Designing a minibinder against a colicin D domain-containing protein

How does a small helical protein hold on to a surface where greasy side chains, charged groups and exposed backbone lie side by side? It has to cover the nonpolar parts without stripping water from polar groups that then find no partner. That is the problem posed by our target, a colicin D domain-containing protein from Mycobacterium persicum. All the structures and outcomes here are predicted by computation, and none comes from an experiment.

The target sequence is: MERKYYHAKDFGVTDSRGRAGFDAFDRAVKQVVNDPATMHIQGTYRGQPAIIDYNPKSGLCVIQTPDGRFISGWRLNYEQAAYVLNEGKLGGD

We start from this 92-residue minibinder: SKKRDRRLTKRFRKFLKKVLAKNVEDKKRRRKVAKEIMKEFRKALKAARKGSKYVRSALQDEESFNEYMLALIQMVGVQEFGIDASALEEAQ

Predicted complex (target, then binder):
């Protein structure tokens, strides 16, 4: 969470960097992952196996390791979202 | 195959028209939105021909295809046209 906090604003988290902000970001990420509209794609992130959790309603994306550990997340632009839906890939091959 | 792609395209177009007709009132806007969504669907068909495992799996059965169609409609409709995502839900 802390290393990727610069993405927190995409998830609606505006708290200053700190414990409260990290906790809010973690909750927002979990809300995306648990949203019924979110697709859970077994694909690749930067050429490595990953779970890509993509919500087509919000444009938000969460990337996890295959064993469910948070890697990163942000609001995808159109090209990134199309690549996820057409290839199951993000951040390269 | 060309025959499978043609059948999937027909089915997608029918589904898309139903979703847009219920949720986008203006006929001209519906046509513009549909055109762009079909453009993206054709890219997905091309990706499946080129070996995309994800897209091939999404196109394999009725339930997977329904979910994929809705996701693609929502992605394009929301991100390119600013349509409210709730207006692009499957009819019950």
């Amino acid at each position: 969470m802390e290393r990727k906090y610069y993405h927190a604003k995409d998830f609606g988290v505006t708290d200053s960097r700190g414990r409260a902000g990290f906790d809010a970001f973690d909750r927002a990420v979990k809300q995306v992952v648990n949203d019924p509209a979110t697709m859970h794609i077994q694909g690749t992130y930067r050429g490595q196996p990953a779970i890509i959790d993509y919500n087509p309603k919000s444009g938000l994306c969460v990337i996890q390791t295959p064993d469910g550990r948070f890697i990163s997340g942000w609001r995808l632009n159109y090209e990134q979202a199309a690549y996820v839906l057409n290839e199951g890939k993000l951040g390269g091959d | 195959s060309k025959k499978r792609d043609r059948r999937l395209t027909k089915r997608f177009r029918k589904f898309l028209k139903k979703v847009l007709a219920k949720n986008v009132e203006d006929k001209k806007r519906r046509r513009k939105v549909a055109k762009e969504i079909m453009k993206e669907f054709r890219k997905a068909l091309k990706a499946a021909r080129k070996g995309s495992k994800y897209v091939r799996s999404a196109l394999q059965d009725e339930e997977s295809f329904n979910e994929y169609m809705l996701a693609l409609i929502q992605m394009v409709g929301v991100q390119e046209f600013g349509i409210d995502a709730s207006a692009l839900e499957e009819a019950q």

We begin with S52Y/M75E/Q79H, and the modelled interaction gets far weaker. In the starting design, the binder's Met75, on helix 4, nestles among the target's Tyr54, Tyr78, Ala81, Ala82 and Leu85. The binder's Gln79 hydrogen-bonds to target Tyr54 and the backbone of Tyr78, while its loop residue Ser52 only grazes the surface. The variant cannot be placed reliably. Burying a charge at position 75 is a plausible cause, though the substitutions are not separated. The starting design remains the current lead.

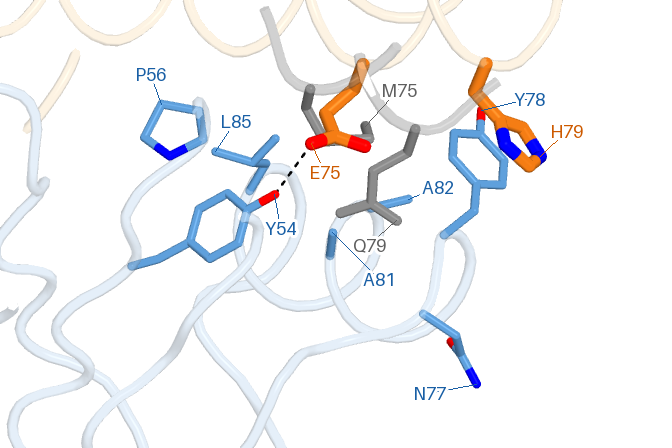
M75E and Q79H are shown near target Tyr54, Tyr78 and Leu85, with old side chains in gray, new ones in orange and target residues in blue. Only one of the repeated predictions is pictured each time, with dashes for its possible hydrogen bonds; the text goes by what most predictions agree on, which may be fewer bonds.

The next step, Y54K, is predicted to be damaging. The binder's own Tyr54, on helix 3, lies against the target's Ile41, Leu85, Glu87 and Gly88. Lysine loses Leu85, and binder Met75 loses touch with target Tyr54. A flexible, charged chain probably covers this patch less well than a ring, so we keep tyrosine.

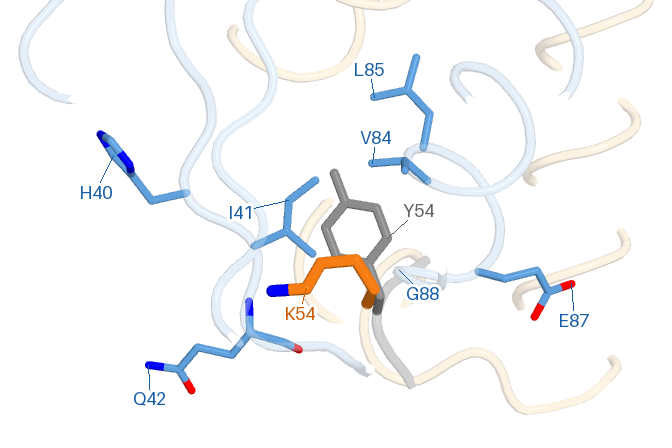
Y54K is shown with target Ile41, Leu85, Glu87 and Gly88.

With V55W, the modelled interface fares about the same. Either side chain at this helix 3 position rests on target Asn86, and some contacts elsewhere, with target Leu85 and Tyr78, drop away. The extra bulk brings no net benefit, and valine stays.

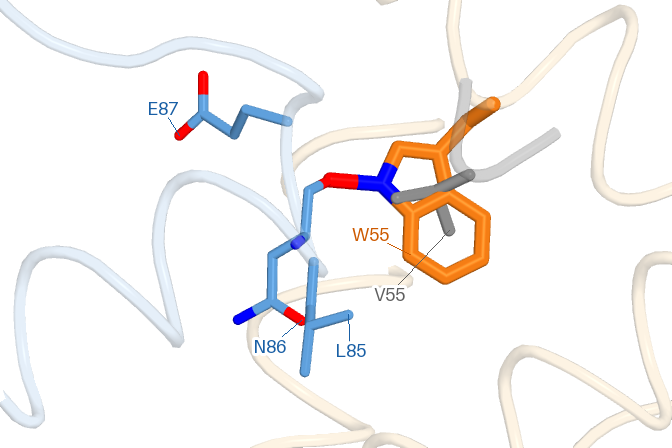
V55W is shown beside target Leu85, Asn86 and Glu87.

Now take M75I, with which the modelled interface deteriorates sharply. Where methionine reaches in among the target's tyrosines, alanines and Leu85, isoleucine leaves the binder without a dependable placement. Both residues are hydrophobic, so the likely issue is shape: isoleucine is shorter and branches next to the backbone. We retain methionine.

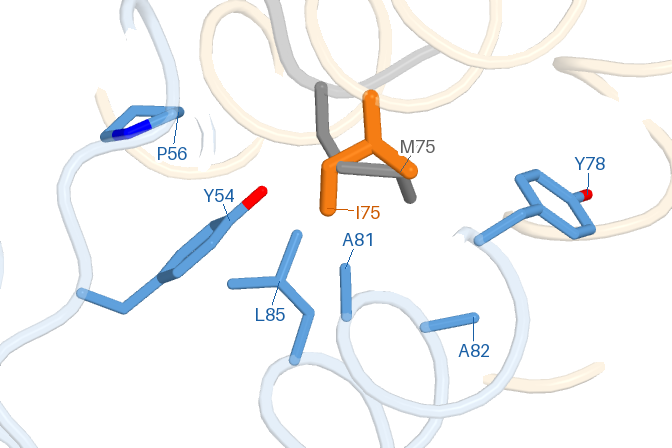
M75I is shown among target Tyr54, Tyr78, Ala81, Ala82 and Leu85.

A47L makes the modelled interaction weaker. Alanine, on binder helix 2, hardly reaches target Asn86 and Glu87, whereas leucine presses against them. A greasy group may shield these polar residues from water while offering no hydrogen bond in return. We leave it behind.

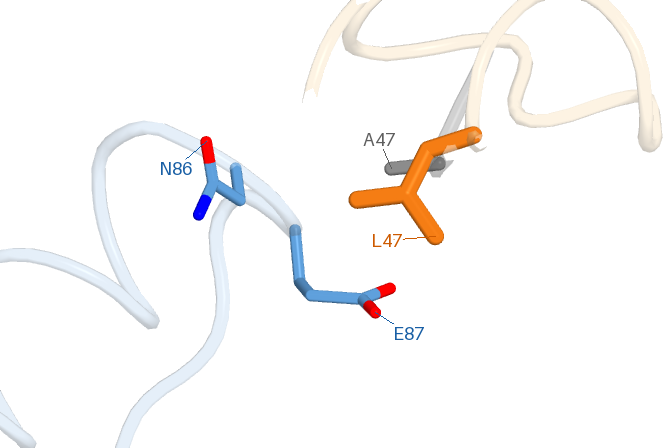
A47L is shown next to target Asn86 and Glu87.

The combination Y54W/A71D/E89Y is predicted to be severely damaging. In the current lead, Ala71 on helix 4 sits against target Met39 and Pro56, and the loop residue Glu89 forms a salt bridge with target Lys57. The variant puts a charge at a nonpolar contact, removes that charge pair and enlarges the ring at binder position 54. No trustworthy arrangement emerges, so we cannot divide the blame, and nothing is kept.

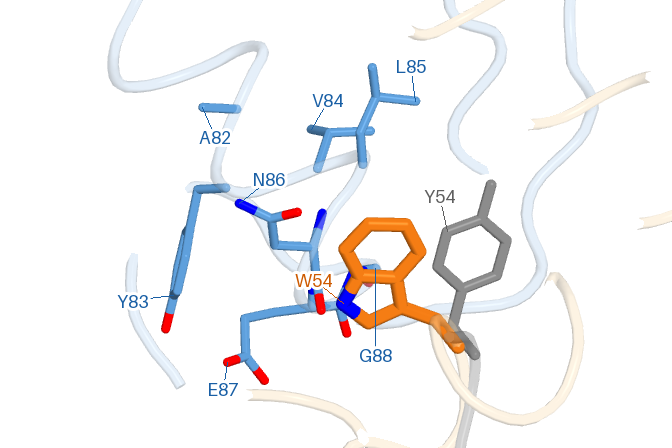
Y54W is shown with the variant laid onto the earlier design's pose, near target Val84, Leu85, Glu87 and Gly88.

With Y54F, the modelled interface improves. Phenylalanine keeps the contacts with target Ile41, Leu85 and Gly88 and trades Glu87 for Met39, while binder Ala47 settles against target Asn86. Removing the hydroxyl seems to let the ring sit toward the more hydrophobic side of the patch. This design becomes the current lead.

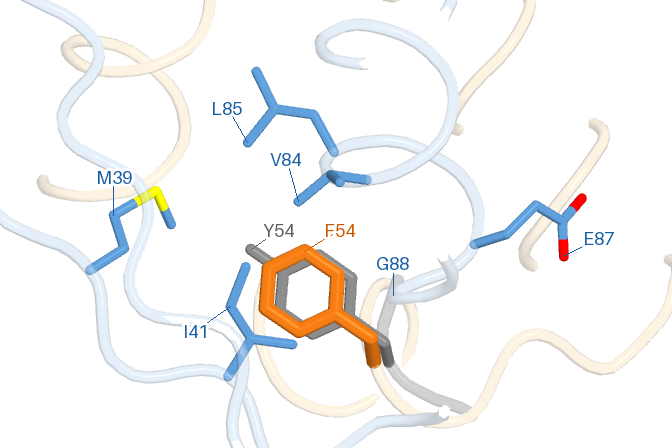
Y54F is shown with target Met39, Ile41, Leu85 and Gly88.

We add S52N, and the modelled interaction gets stronger. In the current lead, this loop serine hydrogen-bonds to the backbone of target Asn86. Asparagine instead bonds to the backbone of Glu87 and leans on that residue, so its longer reach may be what helps. Elsewhere, binder Glu40 gains a hydrogen bond to target Asn86 and binder Leu72 meets target Leu85, although binder Ala47 and Val55 let go of Asn86. Asn52 is carried forward with Phe54.

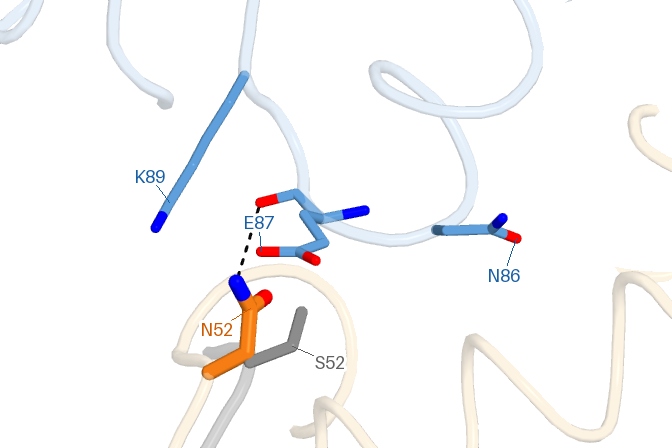
S52N is shown near target Asn86, Glu87 and Lys89.

Under Y68L/A85E/E89W, the modelled interface deteriorates badly. The binder's Tyr68, on helix 4, both covers target Leu85 and hydrogen-bonds to its backbone. Leucine cannot make that bond and scarcely reaches the residue, and binder Phe54 loses Leu85 too. In the binder's tail, the new Glu85 and Trp89 touch target Lys57, but the salt bridge is gone. Any of these losses could matter, and the current lead stands.

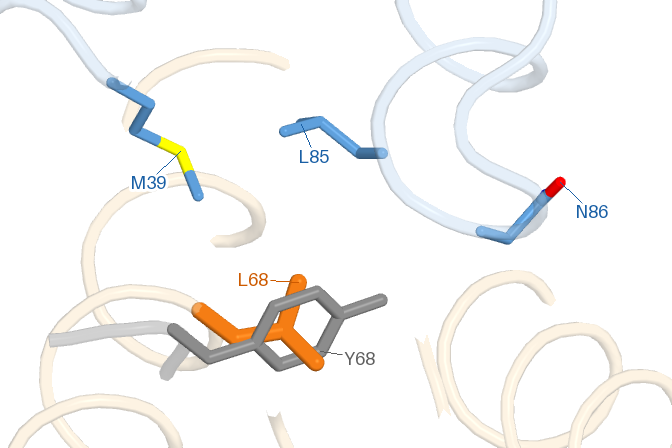
Y68L is shown with target Met39, Leu85 and Asn86.

Q74R weakens the modelled interaction. Glutamine and arginine at this helix 4 position both lie along target Pro56 and Lys57, but in the variant binder Ala71 loses Pro56. A positive charge beside a lysine may also be unfavorable. Glutamine stays.

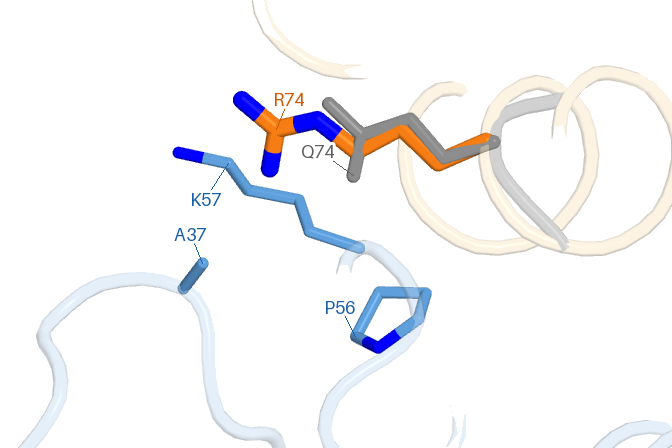
Q74R is shown beside target Ala37, Pro56 and Lys57.

The substitution A47Q is predicted to be tolerated, with no clear gain. Alanine here now touches target Glu87, and glutamine does the same without disturbing anything else. There appears to be room for a longer polar side chain, but we continue with alanine.

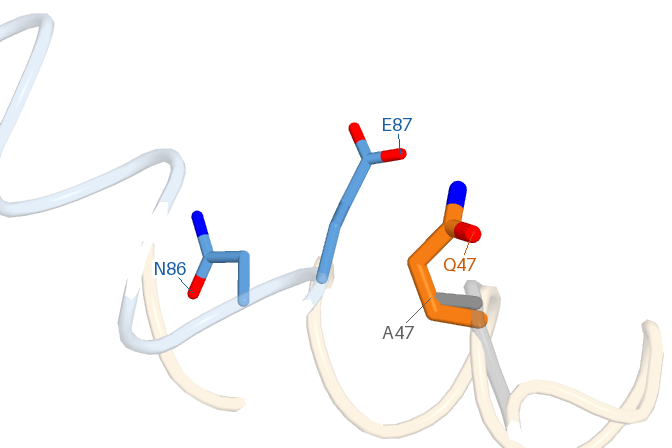
A47Q is shown with target Asn86 and Glu87.

With A47N/F54Y/Y68T, the modelled interaction gets much weaker. The binder's Asn47 gains a hydrogen bond to the backbone of target Asn86, but its restored Tyr54 loses target Met39, and its short Thr68 gives up both the bond to target Leu85 and the contact with it. We have already seen tyrosine trail phenylalanine at position 54. Suspicion also falls again on removing Tyr68, though that change is not isolated. All three are dropped.

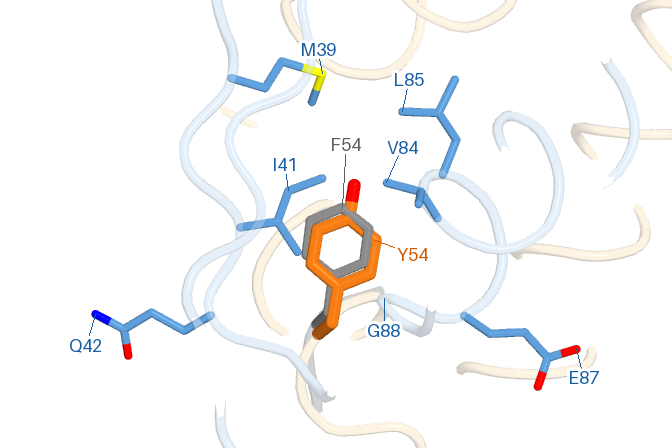
F54Y is shown among target Met39, Ile41, Leu85 and Gly88.

Next comes E40A/V76I/E80P, which is predicted to be highly damaging. The binder's Glu40, on helix 2, hydrogen-bonds to target Tyr78 and Asn86, which alanine's side chain cannot do. The new Ile76 and Pro80 both touch target Tyr78, but proline lacks a backbone amide hydrogen and may strain helix 4. Lost bonds or a distorted helix could each explain the result, and we discard the set.

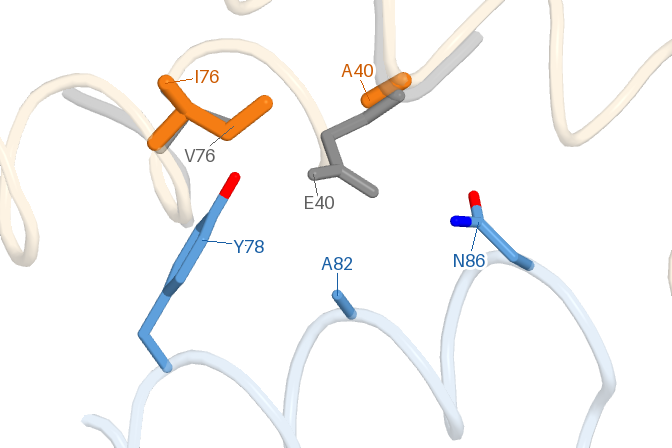
E40A and V76I are shown with target Tyr78, Ala82 and Asn86.

D5E/E40N/A85P leaves the modelled interaction essentially unchanged. Binder position 5, on helix 1, makes no lasting contact either way, and Pro85 rests on target Lys57 as alanine does. Asn40 preserves the hydrogen bonds to target Tyr78 and Asn86, which suggests that hydrogen bonding matters more here than charge, although binder Glu36 also engages Tyr78 and may compensate. The current lead stays.

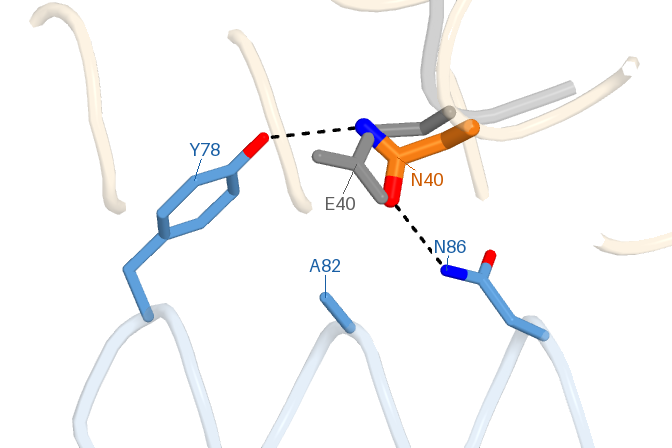
E40N is shown near target Tyr78, Ala82 and Asn86.

After A44T/M75W/Q79W, the modelled interface deteriorates greatly. Thr44, on binder helix 2, gains a hydrogen bond to target Asn86, while the side chain of binder Glu40 loses its own. Trp75 keeps most of methionine's neighbors but misses target Tyr54. Trp79 spreads over target Leu76, Asn77 and Tyr78 without glutamine's hydrogen bonds. Bulk seems a poor replacement for fit here, and none of the three is adopted.

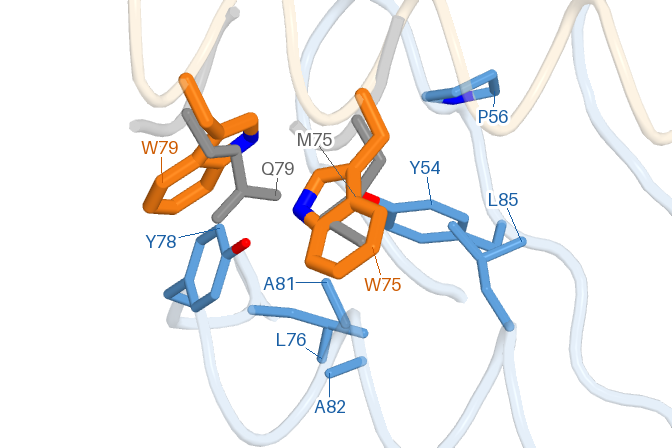
M75W and Q79W are shown among target Tyr54, Leu76, Tyr78 and Leu85.

For V76T, the modelled interaction gets weaker. Valine, on binder helix 4, only brushes target Tyr78, whereas threonine contacts it and adds a hydrogen bond. Meanwhile binder Gln79 shifts its backbone partner from target Tyr78 to Leu76. The contacts do not readily explain the decline, and valine is retained.

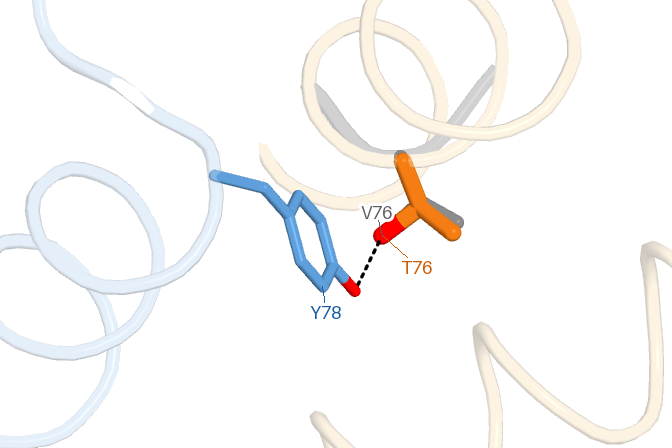
V76T is shown beside target Tyr78.

The step F54W/E67R/E80K is predicted to be advantageous. The binder's Trp54 lies against target Met39, Ile41, Glu87 and Gly88, and adds hydrogen bonding to the backbone of Val84 and Leu85, for which phenylalanine's ring has no donor. On helix 4, Arg67 reaches the backbone of target Thr38, where glutamate has no steady partner, and Lys80 maintains the contact with target Tyr78. No single substitution can take the credit, and all three enter the current lead. Since tryptophan fits here, its earlier poor showing probably owes more to A71D or E89Y.

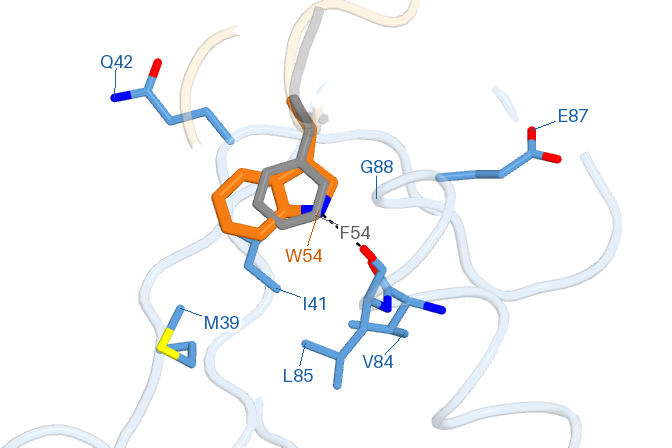
F54W is shown with target Met39, Ile41, Val84 and Leu85.

On this background, A47Q again makes no appreciable difference to the modelled interface. Glutamine touches target Glu87 just as alanine does, with no new hydrogen bond, so alanine remains.

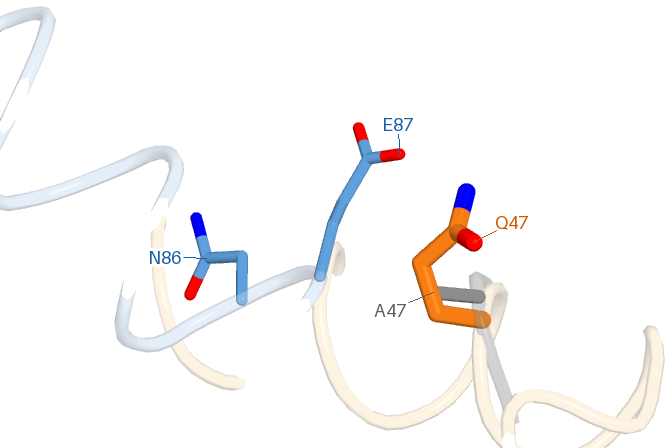
A47Q is shown next to target Asn86 and Glu87.

The best design overall therefore carries S52N/Y54W/E67R/E80K. Its interface is predicted with confidence, and its modelled interaction is far stronger than that of the starting design.

Its sequence is: SKKRDRRLTKRFRKFLKKVLAKNVEDKKRRRKVAKEIMKEFRKALKAARKGNKWVRSALQDEESFNRYMLALIQMVGVQKFGIDASALEEAQ

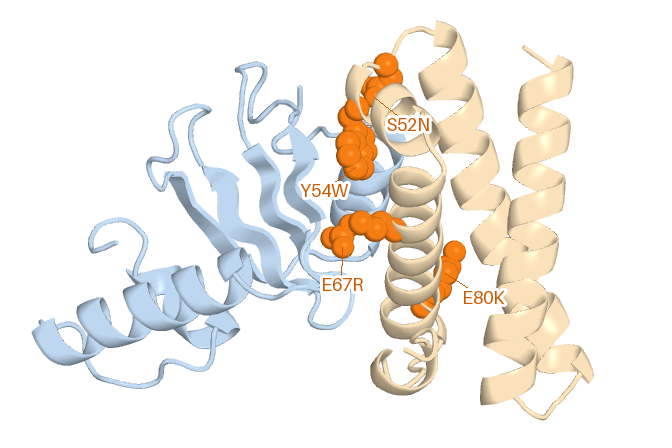
The whole final complex is shown with the target in pale blue, the binder in pale orange and the side chains that differ from the start as orange spheres.

So what does this target want from a binder? Along helix 4, the predictions favor a slender, flexible methionine at position 75, reaching among the target's Tyr54, Tyr78, Ala81, Ala82 and Leu85. Around it they favor the binder's neutral Gln74 and nonpolar Val76. They also point to a small Ala71 and to the hydrogen bonds of Tyr68 and Gln79, although that evidence comes from combined substitutions.

At binder position 54, the predictions favor an aromatic ring that reaches target Met39 and Ile41: phenylalanine over tyrosine, and tryptophan when accompanied by Arg67 and Lys80. At the edge, they favor asparagine at position 52, bonding to the target's backbone, and more tentatively a hydrogen-bonding side chain at 40 and an acid at 89 to pair with target Lys57.

They argue against isoleucine at binder position 75, lysine at 54, arginine at 74, threonine at 76 and leucine at 47, and less directly against acids at 71 or 75 and large rings at 75 and 79. An extra contact or hydrogen bond is not enough by itself; the favored designs keep the hydrophobic center intact and meet the target's exposed backbone with well-placed polar groups.